Designing a minibinder against a Vibrio transcription elongation factor

Target sequence: MDKTMLHHVIVEKLTHLHSVALSATQTAIDTATDQENAPEHKYDTLSLEAAYLAHGQAQRLQQCAKDINTFKSLPIKHFSEEDLCSLGALIEVNDENDEHKWFFISPVAGGLRFDFNGILIQLVTSESPLGKGLVKSRVGDEFDMNIADHQKTYEIMTLL

Starting binder: MSVLEQLQEWMEDQVEYIERKAADKELGKGEAEELEAKLKEAKGILKTIEKAVEEEEEEEENN

All structures and binding outcomes described here are computed predictions, not measurements.

1. The starting binder has no reliable placement on the target. What happens on changing its leucine 4 to phenylalanine, leucine 7 to lysine and glutamate 41 to aspartate? Computed binding goes down. This design also lacks a reliable placement, so no contacts explain the drop.

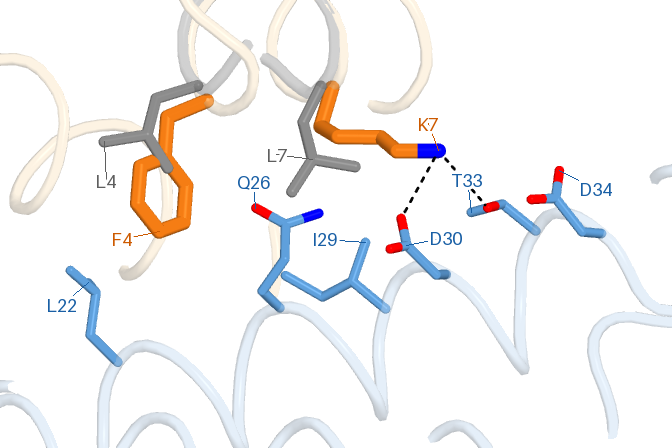
Leucine 7 to lysine and leucine 4 to phenylalanine near target Gln26 and Ile29, with the old binder overlaid on the new pose (old side chains gray, new orange, target blue). Here and below, any dashes link polar atoms that lie close in one sampled model; the discussion ignores those that don't recur across predictions.

2. Again from the start, what about leucine 7 to glutamine, isoleucine 45 to threonine and alanine 52 to threonine? These replacements are predicted to diminish binding. The pose remains uncertain, and the starting binder stays the running best.

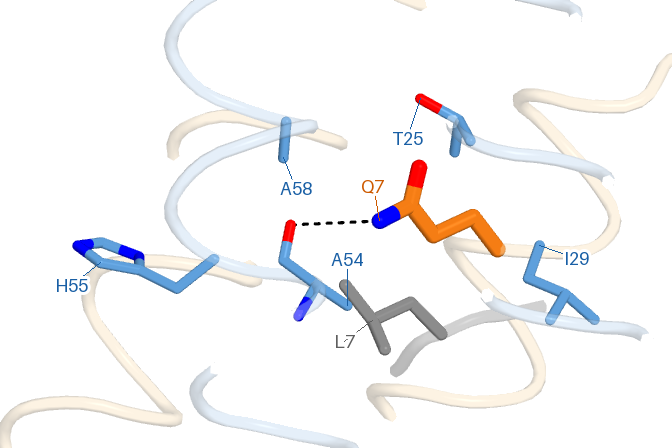
Leucine 7 to glutamine near target Thr25, Ile29 and Ala54.

3. What follows from alanine 37 to threonine, glutamate 41 to valine and glutamate 59 to leucine, all in the binder's second helix? The modelled interface improves, making this the running best. A defined pose appears: Leu59 rests against target His18, Ala65, Ile68 and Asn69, Val41 grazes target Leu48, and Thr37 has no lasting contact. Nonpolar side chains probably suit these patches better than carboxylates, which are costly to bury, though no replacement is tested alone.

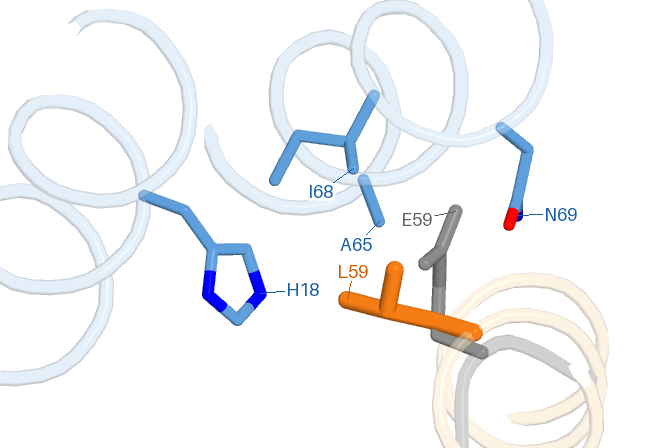
Glutamate 59 to leucine near target His18, Ala65, Ile68 and Asn69, with the old binder overlaid.

4. Binder Tyr17 meets target Tyr43, Ile45 meets target Ala51 and His55, and Leu39 has no steady partner. How do tyrosine 17 to glutamate, leucine 39 to isoleucine and isoleucine 45 to leucine fare? Computed binding falls. The pose becomes uncertain, perhaps through altered packing at 17 or 45.

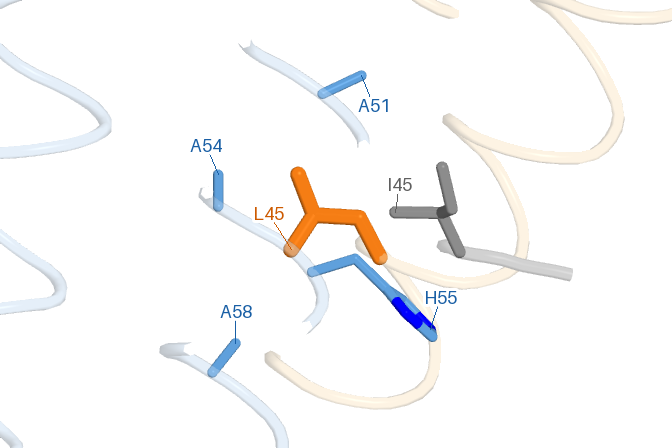
Isoleucine 45 to leucine near target Ala51 and His55.

5. Binder Thr48 hydrogen-bonds to target His55, while Glu58 and Leu59 both touch target Asn69. What comes of threonine 48 to serine, glutamate 58 to threonine and leucine 59 to threonine? The design is expected to be a weaker binder. It has no dependable placement; threonine may be too small and polar to stand in for Leu59.

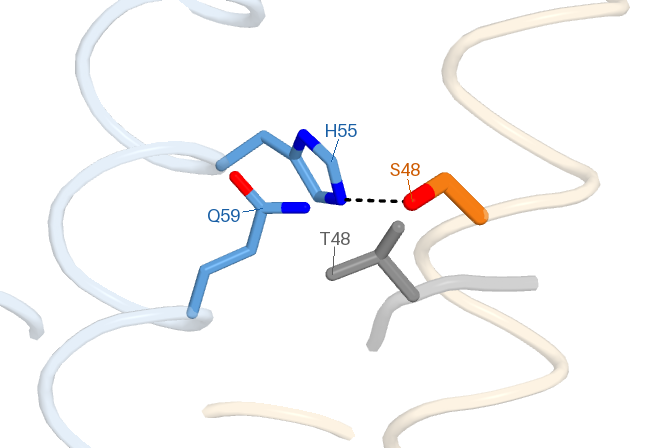
Threonine 48 to serine near target His55 and Gln59.

6. Binder Leu4 touches target Leu61, and Glu56 and Asn62 hydrogen-bond to target His18 and Asn69, respectively. What about leucine 4 to arginine, glutamate 56 to glutamine and asparagine 62 to glutamine? Computed binding goes down sharply. No clear pose remains, possibly because a charge intrudes on a nonpolar contact or the hydrogen bonds are disturbed.

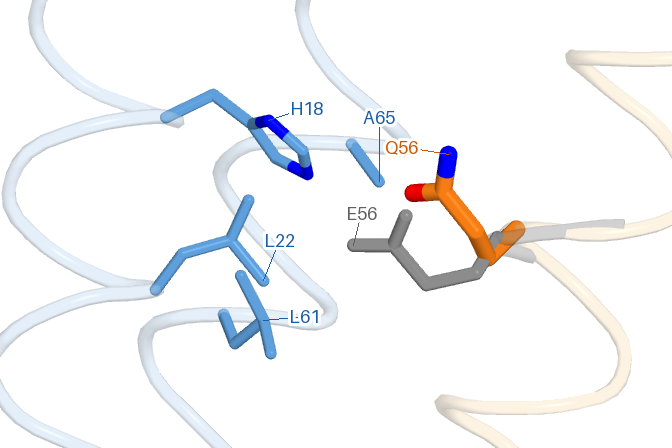
Glutamate 56 to glutamine near target His18, overlaid on the earlier pose.

7. Binder Val3 lies against target Thr25, Gln26 and Ile29, Tyr17 against target Tyr43, and Leu59 in the patch around target Ile68. What do valine 3 to lysine, tyrosine 17 to tryptophan and leucine 59 to glutamate do? The modelled interface deteriorates. The binder shifts: Lys3 meets target Leu22, Trp17 keeps target Tyr43, and Glu59 forms a salt bridge with target Lys72. These apparently fail to offset losses that include Glu56's hydrogen bond to target His18.

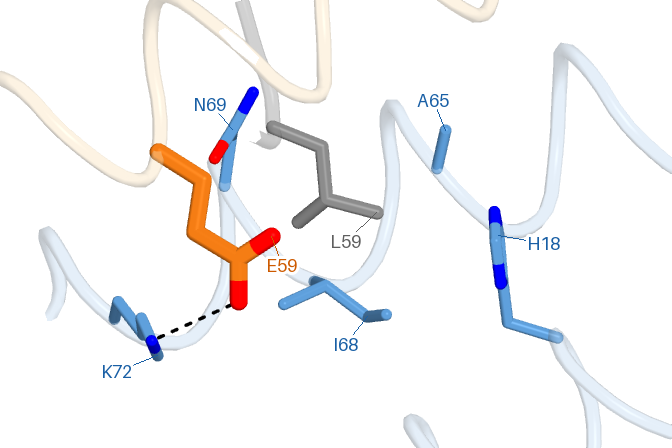
Leucine 59 to glutamate near target Ile68, Asn69 and Lys72.

8. Binder Asp13 grazes target Tyr43, while Leu59 and Asn62 share target Asn69. How do aspartate 13 to asparagine, leucine 59 to glutamate and asparagine 62 to glutamate fare? They are predicted to diminish binding. The placement is unresolved; losing leucine's nonpolar surface is a plausible cause.

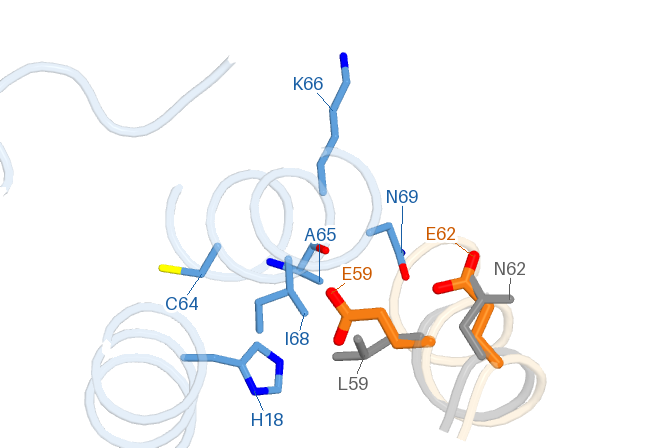
Leucine 59 and asparagine 62, each to glutamate, near target Ile68 and Asn69, overlaid on the earlier pose.

9. Binder Gln6 brushes target Gln26 and Ile29. What if glutamine 6 to lysine accompanies tyrosine 17 to tryptophan and leucine 59 to glutamate, beside target Tyr43 and Ile68? Computed binding drops steeply, and no pose is dependable. Only the added lysine's location differs from design 7, suggesting that here it is tolerated less at 6 than at 3.

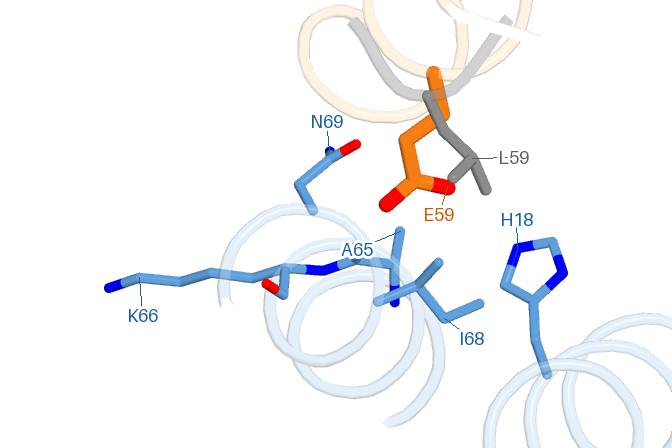
Leucine 59 to glutamate near target His18 and Ile68, overlaid on the earlier pose.

10. In the first helix, binder Leu4, Gln6 and Tyr17 adjoin target Leu61, Gln26 and Tyr43, respectively. What follows from leucine 4 to lysine, glutamine 6 to glutamate and tyrosine 17 to asparagine? A much weaker binder is expected. Its position is uncertain, and as in design 6, charge beside target Leu61 may contribute.

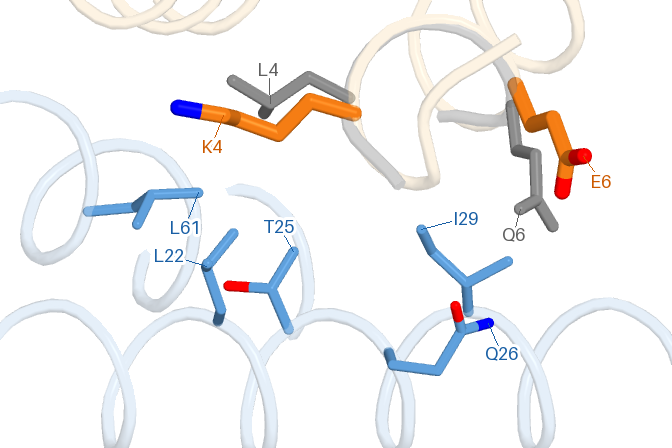
Leucine 4 to lysine and glutamine 6 to glutamate near target Leu61 and Gln26, overlaid on the earlier pose.

11. With binder Tyr17 on target Tyr43, and Leu59 and Asn62 on target Asn69, what about tyrosine 17 to glutamate, leucine 59 to glutamate and asparagine 62 to aspartate? The modelled interface deteriorates badly, leaving no settled pose. Trading packing groups for more acids on an already acidic binder may be responsible.

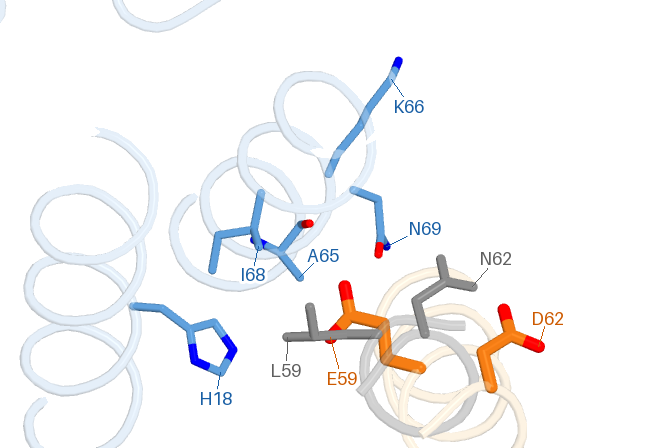
Leucine 59 to glutamate and asparagine 62 to aspartate near target Ile68 and Asn69, overlaid on the earlier pose.

12. Binder Asp13 and Tyr17 adjoin target Tyr43, and Glu33 has no steady partner. What do aspartate 13 to lysine, tyrosine 17 to isoleucine and glutamate 33 to lysine do? They are predicted to boost binding, and all enter the running best. Lys13 forms a salt bridge with target Glu36, Ile17 meets target Thr45, and Lys33 stays free. Binder Gln6 and Trp10 gain hydrogen bonds to target Gln26 and Glu36, respectively. Less negative charge may suit this acidic stretch of the target.

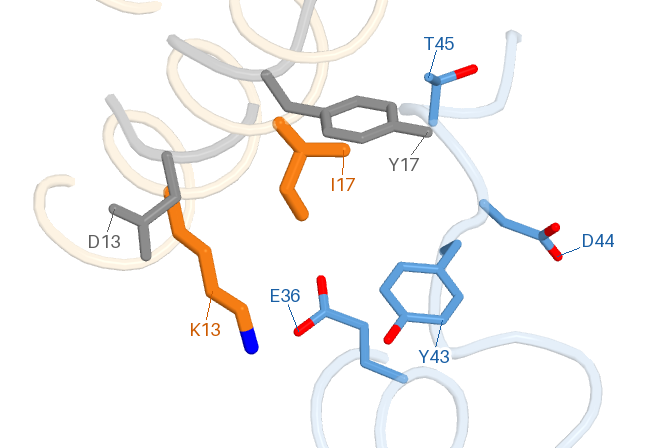
Tyrosine 17 to isoleucine and aspartate 13 to lysine near target Glu36, Tyr43 and Thr45.

13. Binder Ile17 touches target Thr45, while Thr48 and Asn62 hydrogen-bond to target His55 and Asn69. How do isoleucine 17 to tryptophan, threonine 48 to valine and asparagine 62 to glutamate fare? Computed binding goes far down. With no trustworthy pose, crowding at 17 and disrupted polar contacts are only guesses.

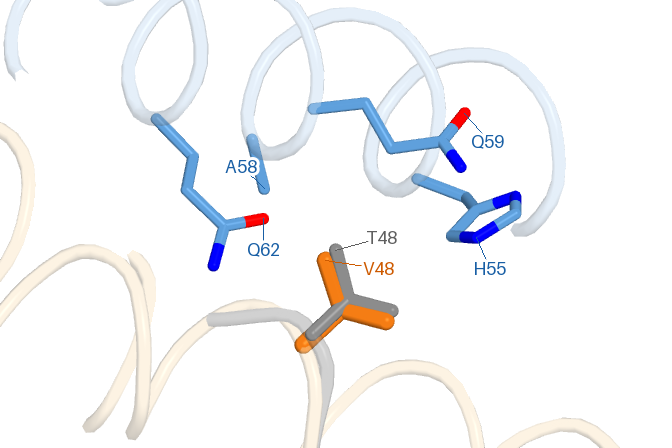
Threonine 48 to valine near target His55, Ala58 and Gln59.

14. Binder Lys38 hydrogen-bonds to target Thr45 and the Leu46 backbone, while Glu58 and Leu59 lean on target Asn69. What comes of lysine 38 to glutamate, glutamate 58 to methionine and leucine 59 to arginine? The modelled interface deteriorates greatly. In a shifted pose, Glu38 touches target Leu48, Met58 has no stable partner, and Arg59 hydrogen-bonds to target Gln62. Glutamate cannot donate lysine's hydrogen bonds and arginine leaves leucine's patch, so two anchors probably fail together.

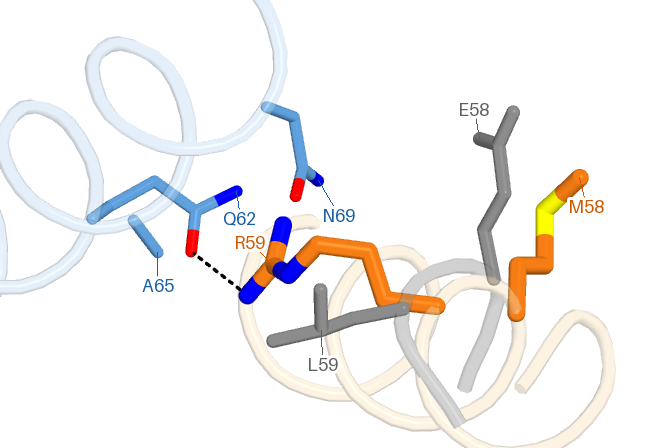
Leucine 59 to arginine and glutamate 58 to methionine near target Gln62 and Asn69, with the old binder overlaid.

15. Binder Val3 meets target Leu22, Thr25 and Gln26; Ile45 meets target Ala51, Ala54 and His55; Leu59 meets target Ile68 and Asn69. What about valine 3 to isoleucine, isoleucine 45 to leucine and leucine 59 to glutamate? The design is expected to be a far weaker binder, with no clear placement. Glu59 is again suspect, though the subtler shape changes may matter too.

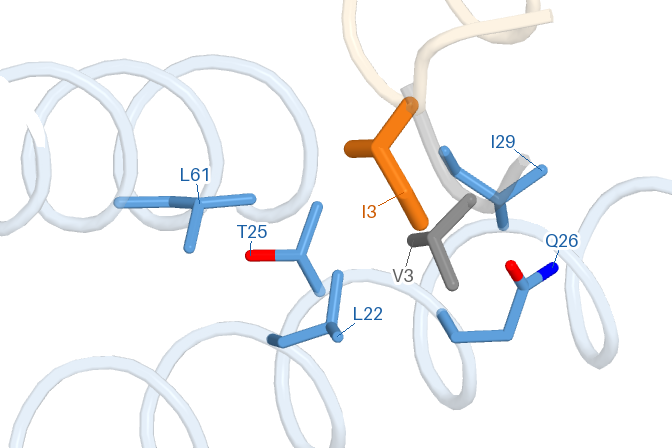
Valine 3 to isoleucine near target Leu22, Thr25 and Gln26.

16. Binder Thr48 hydrogen-bonds to target His55 and touches target Ala58 and Gln59, while Ile49 and Lys51 graze target Ala58 and Gln62, respectively. What follows from threonine 48 to serine, isoleucine 49 to serine and lysine 51 to glutamate? Computed binding goes up greatly, and this becomes the running best. Ser48 and Glu51 only skim the target around Gln62, Ser49 has no steady contact, and Lys13 loses its salt bridge. However, Trp10 gains packing against target Thr33, and Lys38 against target Leu46 and Leu48. The new side chains' contacts do not explain the gain; smaller residues may let the helices settle better.

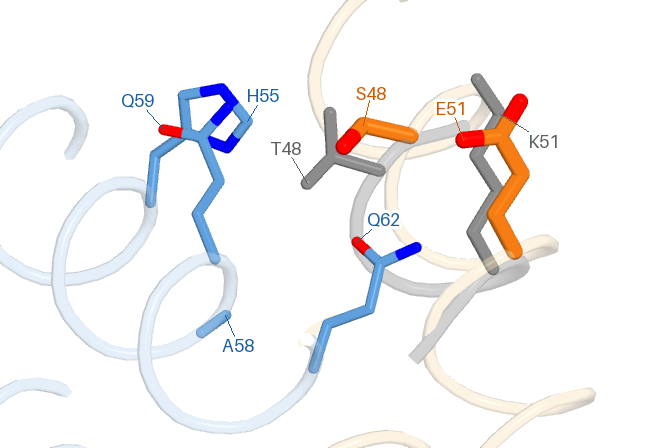
Threonine 48 to serine and lysine 51 to glutamate near target His55, Gln59 and Gln62.

17. Binder Trp10 nestles among target Ala32, Thr33, Leu46, Ala50 and Ala54 and hydrogen-bonds to target Glu36. Binder Glu56 hydrogen-bonds to target His18, which Leu59 also touches. What do tryptophan 10 to phenylalanine, glutamate 56 to leucine and leucine 59 to tyrosine do? They are predicted to diminish binding severely. Phe10 keeps only target Ala32, Leu56 disengages, and Tyr59 merely brushes its patch. Likely reasons are that phenylalanine lacks tryptophan's breadth and NH donor, leucine's side chain cannot hydrogen-bond, and tyrosine fits poorly.

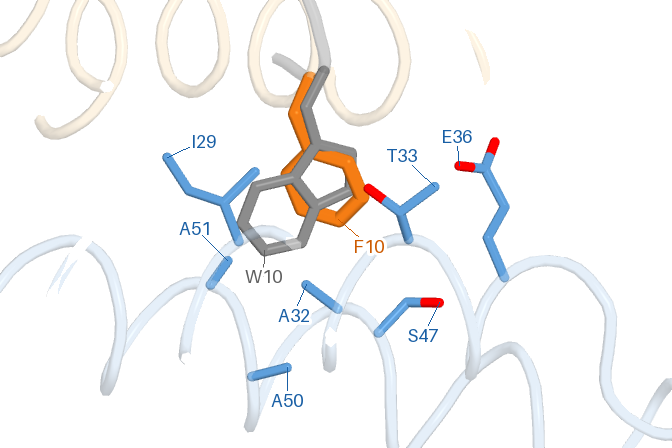
Tryptophan 10 to phenylalanine near target Ala32, Thr33, Glu36 and Ala50.

The best overall is design 16, which carries the replacements from designs 3, 12 and 16 and is expected to bind far more strongly than the start.

Final binder: MSVLEQLQEWMEKQVEIIERKAADKELGKGEAKELETKLKVAKGILKSSEEAVEEEEELEENN

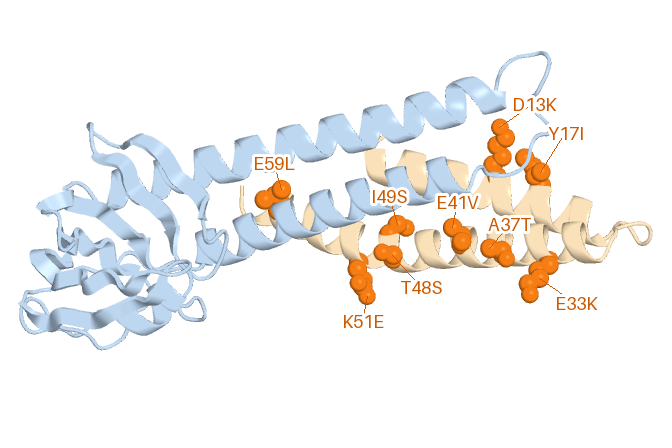
The final complex, with the target pale blue, the binder pale orange and side chains that differ from the start as orange spheres.

The predictions favor nonpolar anchors on both binder helices: tryptophan at 10 between target Ala32, Leu46 and Ala50, and leucine at 59 against target His18, Ala65 and Ile68. Aliphatic side chains at binder positions 3, 4, 7, 41 and 45 extend the packing. Hydrogen bonds surround it, from binder Gln6 to target Gln26, Gln14 and Lys38 to the target's Thr45–Leu46 loop, Glu56 to target His18, and Asn62 to target Asn69. Lysine at 13 with isoleucine at 17, and small residues at 48 and 49, also belong to the favored combination.

The predictions argue against charge at binder position 4, a smaller ring at 10, an acid at 38, and charged, polar or aromatic residues at 59, even when a salt bridge results. Because replacements always come in groups, each single-position preference remains an inference.